# Design review of a minibinder against RidA

The target was the enamine deaminase RidA (YjgF/YER057c/UK114 family) from Alphaproteobacteria.

Target sequence: MSKPSKEFINPTTLIAPAAAVYSHIAKVRRGTIVYISGQVPSDASGKIIGEGEFEAQVEQVFANLKIAVEAAGGVMADIVKLNYFLAAEVDQVDVPKMRPIRDRYLNVAKPPASTFVVVSRLMRPGWLIEIEAVAAIDD

Starting binder sequence: SDEEEIEIRRQQQLFRARQKLEMLKLFYEKGVATEEMKEAREELKEAEKVLQGKPTKAELDKIAKIASEAGGLMFDH

Computed backbone of the complex, before any changes:
């Protein structure tokens, strides 16, 4: 009968979210809060992976998020918030190509709260996407 | 009242349906609209027709799901 440590809420007083893309609210009741710095499409040496290849960069960024959350003692399902920063040179019609990649990493039945913005550029030329996250680890 | 709530939802959903239709045009113009996007477009066009009349609460609920699914196909926030 105890309330769950995480609850995802979409009140009817807000617009219905795009299906399986985000929740309006991720409510965390307990556990360790972990802030994960924006992950970029680079390997551990700092070399860009998938230069000029949007889908390859998305894959690398999600792989890096997985590495980060696991290093903190969690799993990808512990992510409660994602902030996506998309470089302006990415064609908007290519954005849906992210979804099958993301769906391999996340629980799409209860997606994290999210922010998704297009920015004029990311810190380094060649980066097409950066994603930061917040996780809640119920340990 | 129920009638006031329905009119507010009708106006909001009509605007939303038109926004989704405008976004879908980009995929058509680029020649990359998927079969699911084509289906969503037809559903949204029909939804627009319903919303221009006097929709029931059940019709509004159905149309909200149509718009949500279209947003999901486009990875739209």
């Amino acid at each position: 009968m105890s309330k769950p440590s995480k609850e995802f809420i979409n009140p009817t007083t807000l617009i219905a979210p795009a299906a399986a893309v985000y929740s309006h609210i991720a409510k965390v009741r307990r556990g360790t809060i972990v802030y994960i710095s924006g992950q970029v499409p680079s390997d551990a040496s700092g070399k860009i992976i998938g230069e000029g290849e949007f889908e390859a960069q998305v894959e690398q960024v999600f792989a890096n998020l997985k590495i980060a959350v696991e290093a903190a003692g969690g799993v990808m399902a512990d992510i409660v918030k994602l902030n996506y920063f998309l470089a302006a040179e990415v064609d908007q019609v290519d954005v849906p190509k992210m979804r099958p990649i993301r769906d391999r990493y996340l629980n799409v039945a209860k997606p994290p709260a999210s922010t998704f913005v297009v920015v004029s550029r990311l810190m380094r030329p060649g980066w097409l996407i950066e994603i930061e996250a917040v996780a809640a680890i119920d340990d | 009242s129920d009638e006031e709530e329905i009119e507010i939802r009708r106006q909001q959903q009509l605007f939303r349906a038109r926004q989704k239709l405008e976004m879908l045009k980009l995929f058509y113009e680029k020649g990359v609209a998927t079969e699911e996007m084509k289906e969503a477009r037809e559903e949204l066009k029909e939804a627009e027709k319903v919303l221009q009349g006097k929709p029931t609460k059940a019709e509004l609920d159905k149309i909200a799901k149509i718009a949500s699914e279209a947003g999901g196909l486009m990875f739209d926030h």

All structures and binding changes described here were predicted by computation, not observed in experiments.

## Helix 3, the tail and the flanking helix 1

Design 1 made F27Y and D76P in the starting binder, the first reference. Phe27 had rested against target Val93 and Pro96, while Asp76, in the C-terminal tail, grazed target Ala18, Val21 and Tyr22. The verdict was sharply reduced predicted binding. No reliable pose emerged, but proline may have distorted the tail, or the added hydroxyl suited a nonpolar patch poorly.

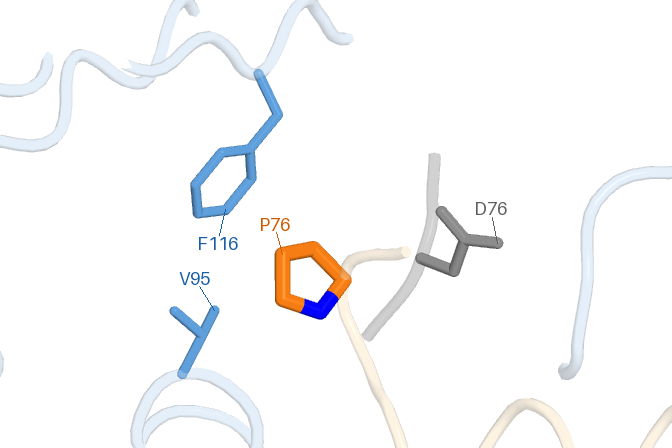
D76P near target Val95 and Phe116, with the old side chain gray, the new one orange and target residues blue. Each close-up shows one of several predicted models, with close polar atoms joined by dashes; the discussion ignores those that don't recur across predictions.

Design 2 combined S68M, G72Y and H77N. On helix 3, Ser68 had hydrogen-bonded to the target backbone at Pro17 and Ala19, and the Gly72 backbone to target Arg99. His77 had met target Tyr22, Ser114 and Phe116. With these substitutions introduced, binding was predicted to weaken. The binder's placement was uncertain, though methionine could not have replaced serine's hydroxyl bonds.

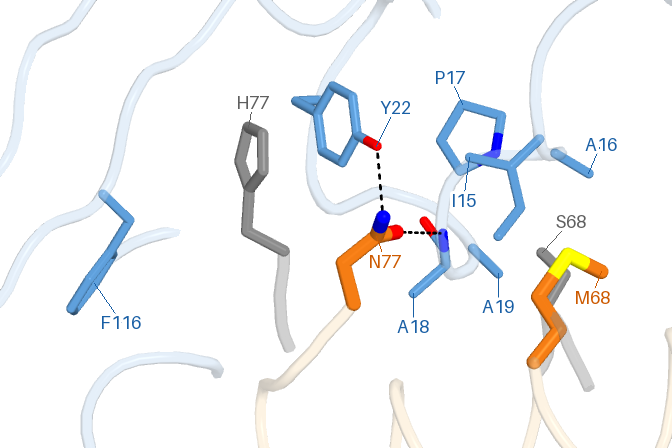
H77N and S68M with target Ile15 to Ala19, Tyr22 and Phe116.

Design 3 carried R16I, S68K and L73A. Arg16 on helix 1 had leaned on target Ile15, Ser68 had held the target's Pro17 loop, and Leu73 had brushed target Pro96 and Arg99. In predicted binding, this was a large step backward. New contacts could not be assigned, but losing Ser68 was again a possible cause.

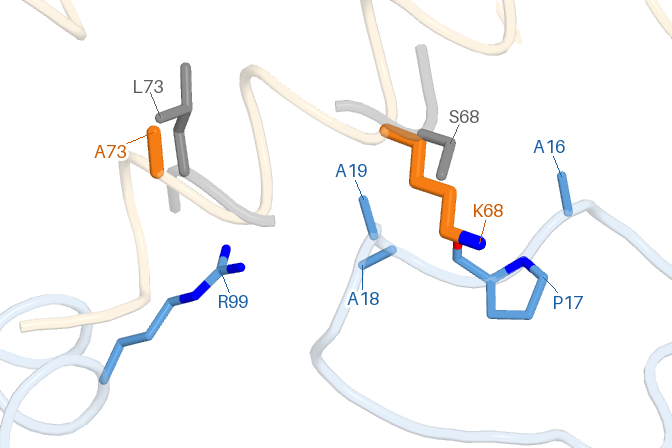
S68K and L73A overlaid on the reference pose, with target Ala16 to Ala19 and Arg99.

Design 4 paired S68F, at the loop-binding serine, with F75M. In the tail, Phe75 had nestled among target Val21, Tyr84, Val95, Met98, Arg99, Arg102 and Phe116. For this pair, computed binding was much lower, with no dependable pose. Methionine may have filled the pocket less well than a ring, and phenylalanine at 68 may have crowded the target loop.

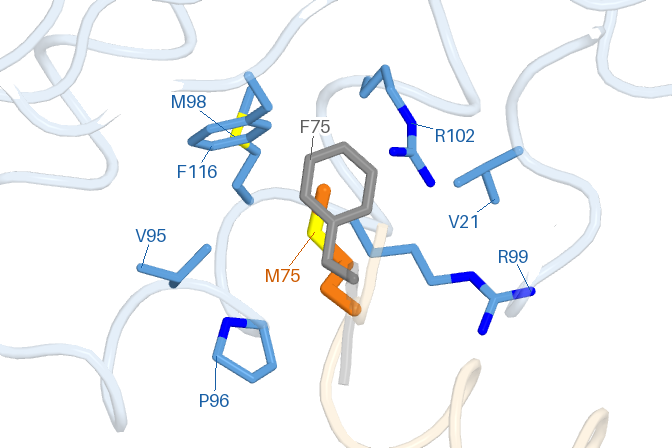
F75M among target Val21, Val95, Met98, Arg99, Arg102 and Phe116.

Design 5 introduced G71M, D76V and H77W. Gly71 and Asp76 had skimmed target Ala18 and Val21, while His77 bonded to the backbone of target Ser114. Versus the reference, this variant was predicted to be by far the weaker binder. Its geometry was unresolved, so crowding by the larger side chains remained a guess.

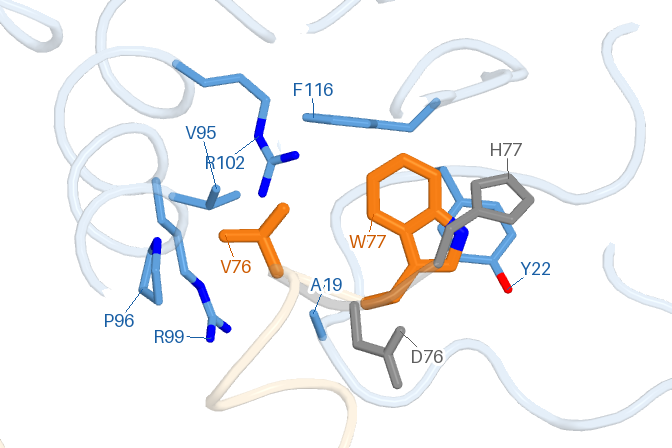
H77W and D76V with target Ala19, Tyr22, Arg99 and Phe116.

Design 6 joined S68K to M74L, changing the loop-binding serine and a methionine in faint contact with target Pro96. The main point was that the pair greatly weakened the modelled interaction. No trustworthy pose resulted, and the missing serine hydroxyl was a plausible cause.

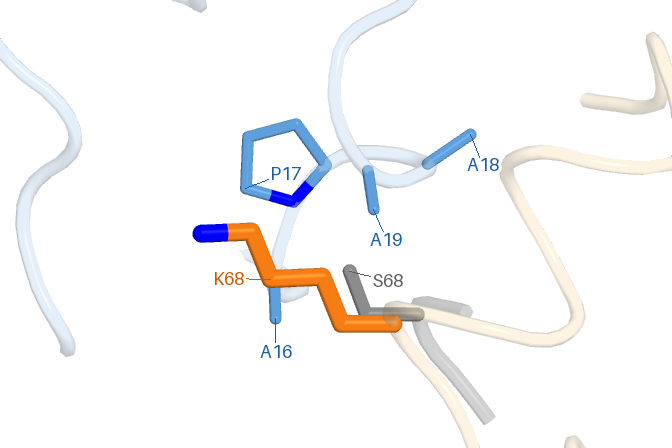
S68K overlaid on the reference pose beside target Ala16 to Ala19.

## The target's Gln92 helix and its surroundings

Design 7 made L26K and M74L, still in the starting binder. Leu26 on helix 1 had only grazed target Gln92 and Val93, as Met74 had target Pro96. The verdict was improved predicted binding, and this became the reference.

Lys26 hydrogen-bonded to target Gln92 and Leu74 lightly met target Val95 and Pro96, while His77 lost its bond to the target Ser114 backbone. A long polar side chain probably suited the glutamine better than leucine had, although neither substitution was tested alone. The result also implicated S68K in design 6.

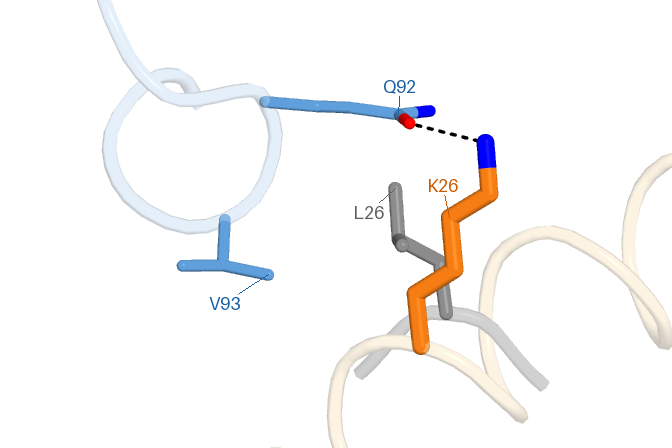
L26K beside target Gln92 and Val93.

Design 8 added K20N and A64Y. Lys20 on helix 1 had no lasting target contact, and Ala64 on helix 3 just reached target Ala16. With both introduced, binding was predicted to weaken greatly. There was no reliable pose, and the old contacts did not explain the loss.

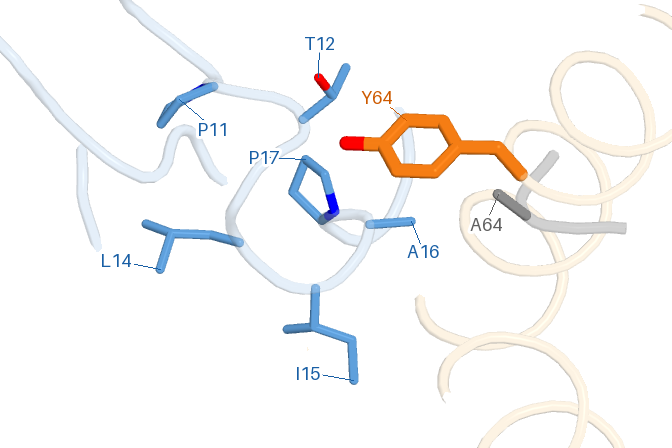
A64Y with target Pro11, Thr12 and Leu14 to Pro17.

Design 9 combined K26R, K30E and E69P. Lys26 had bonded to target Gln92, Lys30 had formed a salt bridge with target Asp91, and Glu69 had brushed target Ala19. In predicted binding, this was a major step back. The pose was uncertain, but Glu30 might have repelled that aspartate, and proline might have disrupted helix 3 beside Ser68.

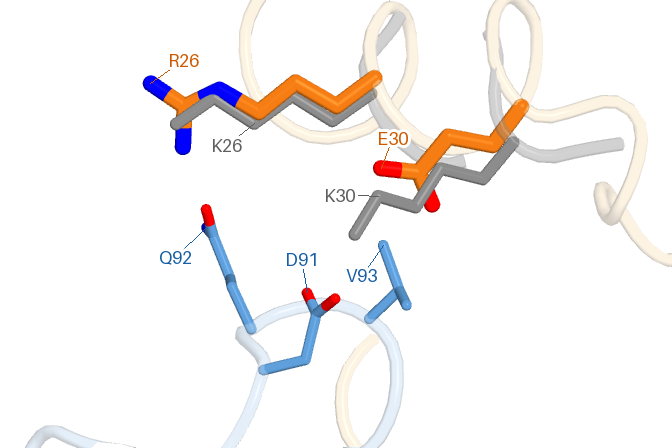
K26R and K30E overlaid on the reference pose, with target Asp91, Gln92 and Val93.

Design 10 made F27M and F75L, replacing the rings that lay on target Val93 and Pro96 and in the pocket beside target Phe116. For this pair, computed binding was far lower. No firm placement was found. As in design 4, a smaller residue at 75 may have underfilled the pocket.

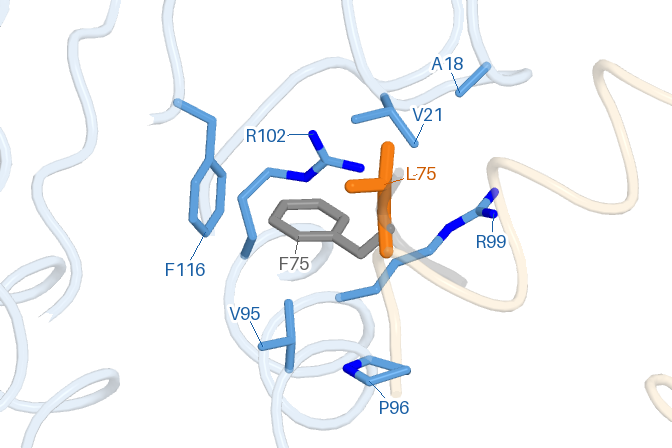
F75L overlaid on the reference pose, among target Val21, Val95, Arg99, Arg102 and Phe116.

Design 11 carried G72S and H77F. The Gly72 backbone had bonded to target Arg99, and His77 to target Ser114 while lying against target Val21, Tyr22 and Phe116. Versus the reference, the variant was expected to bind much more weakly. Its contacts were unresolved, but serine may have crowded a close approach, and phenylalanine lacked histidine's hydrogen-bonding nitrogens.

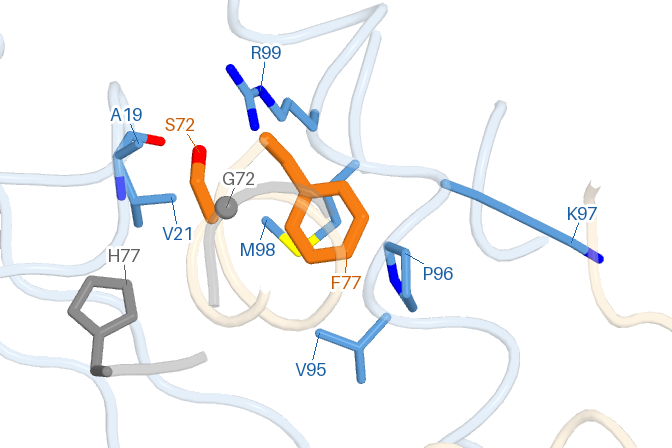
H77F and G72S overlaid on the reference pose, with target Ala19, Val21 and Val95 to Arg99.

## The target's N-terminal loop and the Pro96 patch

Design 12 introduced Q12I, E39N and A64Y. Gln12 on helix 1 and Glu39 on helix 2 had made no persistent contact, and Ala64 had grazed target Ala16. The key result was a stronger predicted interaction, and all three entered the reference.

Ile12 settled against target Thr13 and Ile15, and Tyr64 against target Thr12, Ala16 and Pro17, while Asn39 stayed out of contact. Binder Arg9 and Met23 also reached target Thr12 and Gln92, respectively. Broader nonpolar coverage of the loop likely helped, though no substitution could be credited alone.

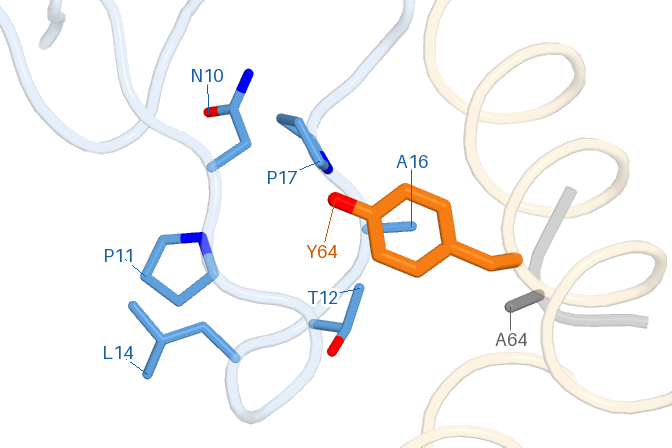
A64Y with target Asn10 to Thr12, Leu14, Ala16 and Pro17.

Design 13 made K20N and the reversion L74M. Lys20 had no stable target partner, and Leu74 had skimmed target Pro96. The verdict was improved predicted binding, making this the reference.

Asn20 and Met74 made no new contacts, so the cause was unclear. Elsewhere, binder Phe15 gained contact with target Ile15, Arg16 a bond to the target Ala16 backbone, and Phe75 contact with target Pro96. K20N and A64Y now coexisted despite design 8, suggesting that their effect depended on the surrounding sequence.

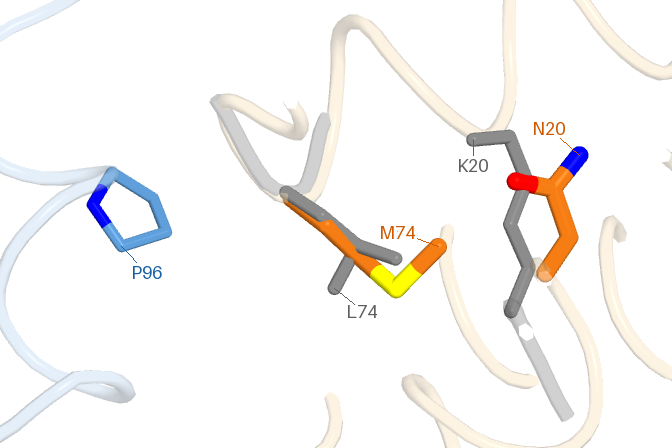
L74M and K20N with target Pro96.

Design 14 paired Y64F with D76F. Tyr64 had rested on target Ala16, and Asp76 had brushed target Ala18 and Tyr22. With both introduced, predicted binding stayed about the same, and the reference stood. Phe64 covered target Thr12, Ala16 and Pro17, while Phe76 remained peripheral. Any gain may have been offset as Lys26 lost its bond to target Gln92 and Phe75 its packing against target Pro96.

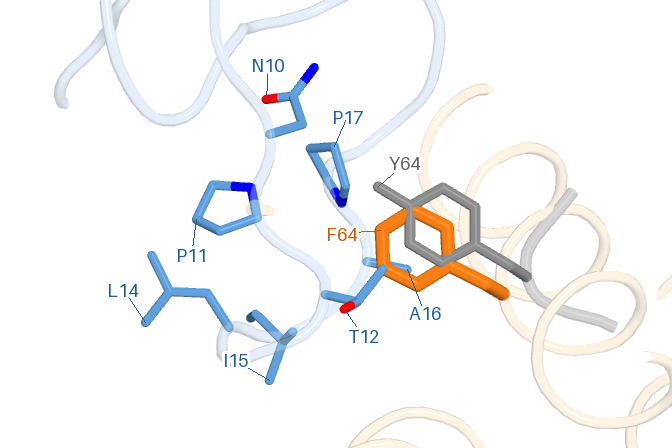
Y64F with target Asn10 to Thr12 and Leu14 to Pro17.

Design 15 combined F27M and D76N. Phe27 had covered target Val93 and Pro96, and Asp76 had grazed target Ala18 and Tyr22. In predicted binding, this was neither a gain nor a loss, and it was not kept. Met27 preserved both contacts, and Asn76 brushed only target Ala18. Tyr64 gained target Pro17, while His77 lost target Ser114. A flexible nonpolar residue apparently sufficed at 27, making F75L the likelier problem in design 10.

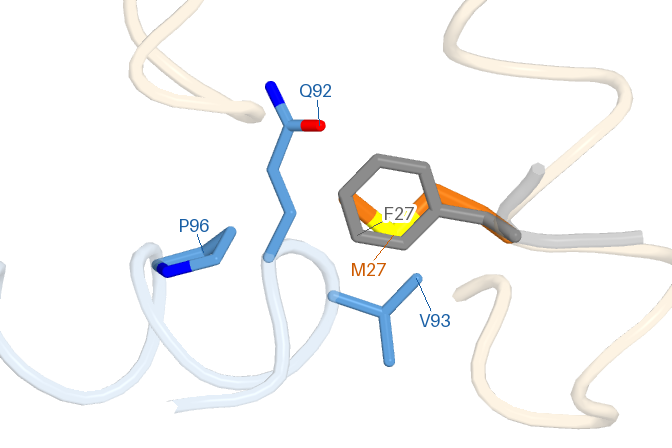
F27M beside target Gln92, Val93 and Pro96.

Design 16 made R16G and F27H. Arg16 had lain on target Ile15 and bonded to the target Ala16 backbone, and Phe27 had spanned target Val93 and Pro96. For this pair, computed binding was lower. Gly16 scarcely reached target Ile15, and His27 kept only target Val93. Reduced packing at both sites and the lost hydrogen bond probably contributed.

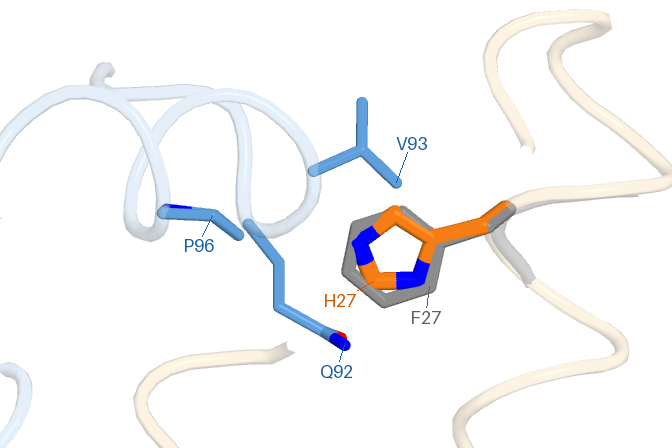
F27H beside target Gln92, Val93 and Pro96.

Design 17 carried R16W and A67Y. Arg16 had engaged target Ile15 and Ala16, the latter lightly touched by Ala67 on helix 3. Versus the reference, the variant was predicted to be a far weaker binder. Both new rings met target Ile15, and Tyr67 also lay against target Ala16 and bonded to its backbone. However, Phe15 lost target Ile15 and Phe75 lost target Tyr84, suggesting that the added bulk displaced existing contacts.

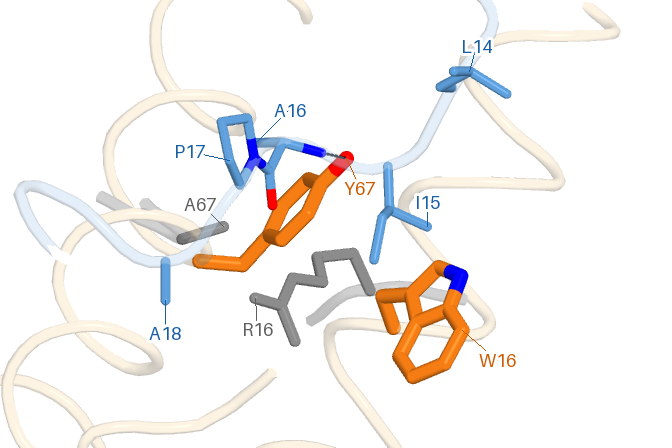
R16W and A67Y with target Leu14 to Ala18.

## The whole interface

Design 13 was the best overall, with predicted binding far above the start. It carried Q12I, K20N, L26K, E39N and A64Y.

Final binder sequence: SDEEEIEIRRQIQLFRARQNLEMLKKFYEKGVATEEMKNAREELKEAEKVLQGKPTKAELDKIYKIASEAGGLMFDH

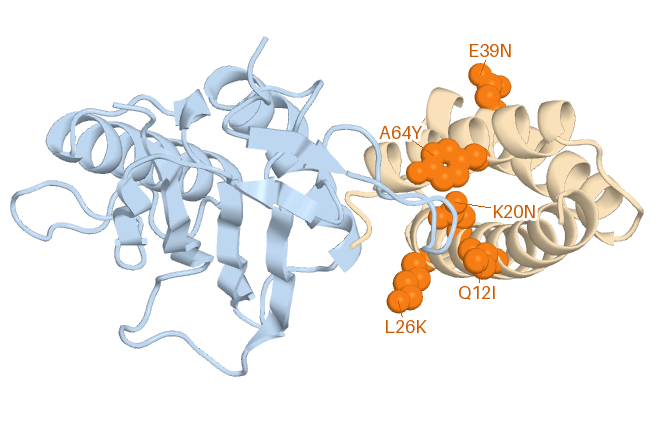
The final complex, with the target pale blue, the binder pale orange and side chains that differ from the start as orange spheres.

The predictions favored keeping Phe75 in the pocket lined by target Val21, Tyr84 and Phe116, His77 beside target Ser114, and the small Ser68 and Gly72 where helix 3 hydrogen-bonded to the target. Every design altering these positions lost predicted binding, although always alongside other substitutions.

Along the target's Gln92 helix, they favored nonpolar phenylalanine or methionine at binder position 27, a hydrogen-bond donor at 26 and a positive charge at 30, facing target Asp91. Against the target's N-terminal loop, they favored Ile12, Phe15, Arg16 and an aromatic ring at 64. Position 76 tolerated phenylalanine or asparagine. The predictions disfavored designs with proline at 69 or 76, a reversed charge at 30, a smaller side chain at 75, or bulky rings at both 16 and 67.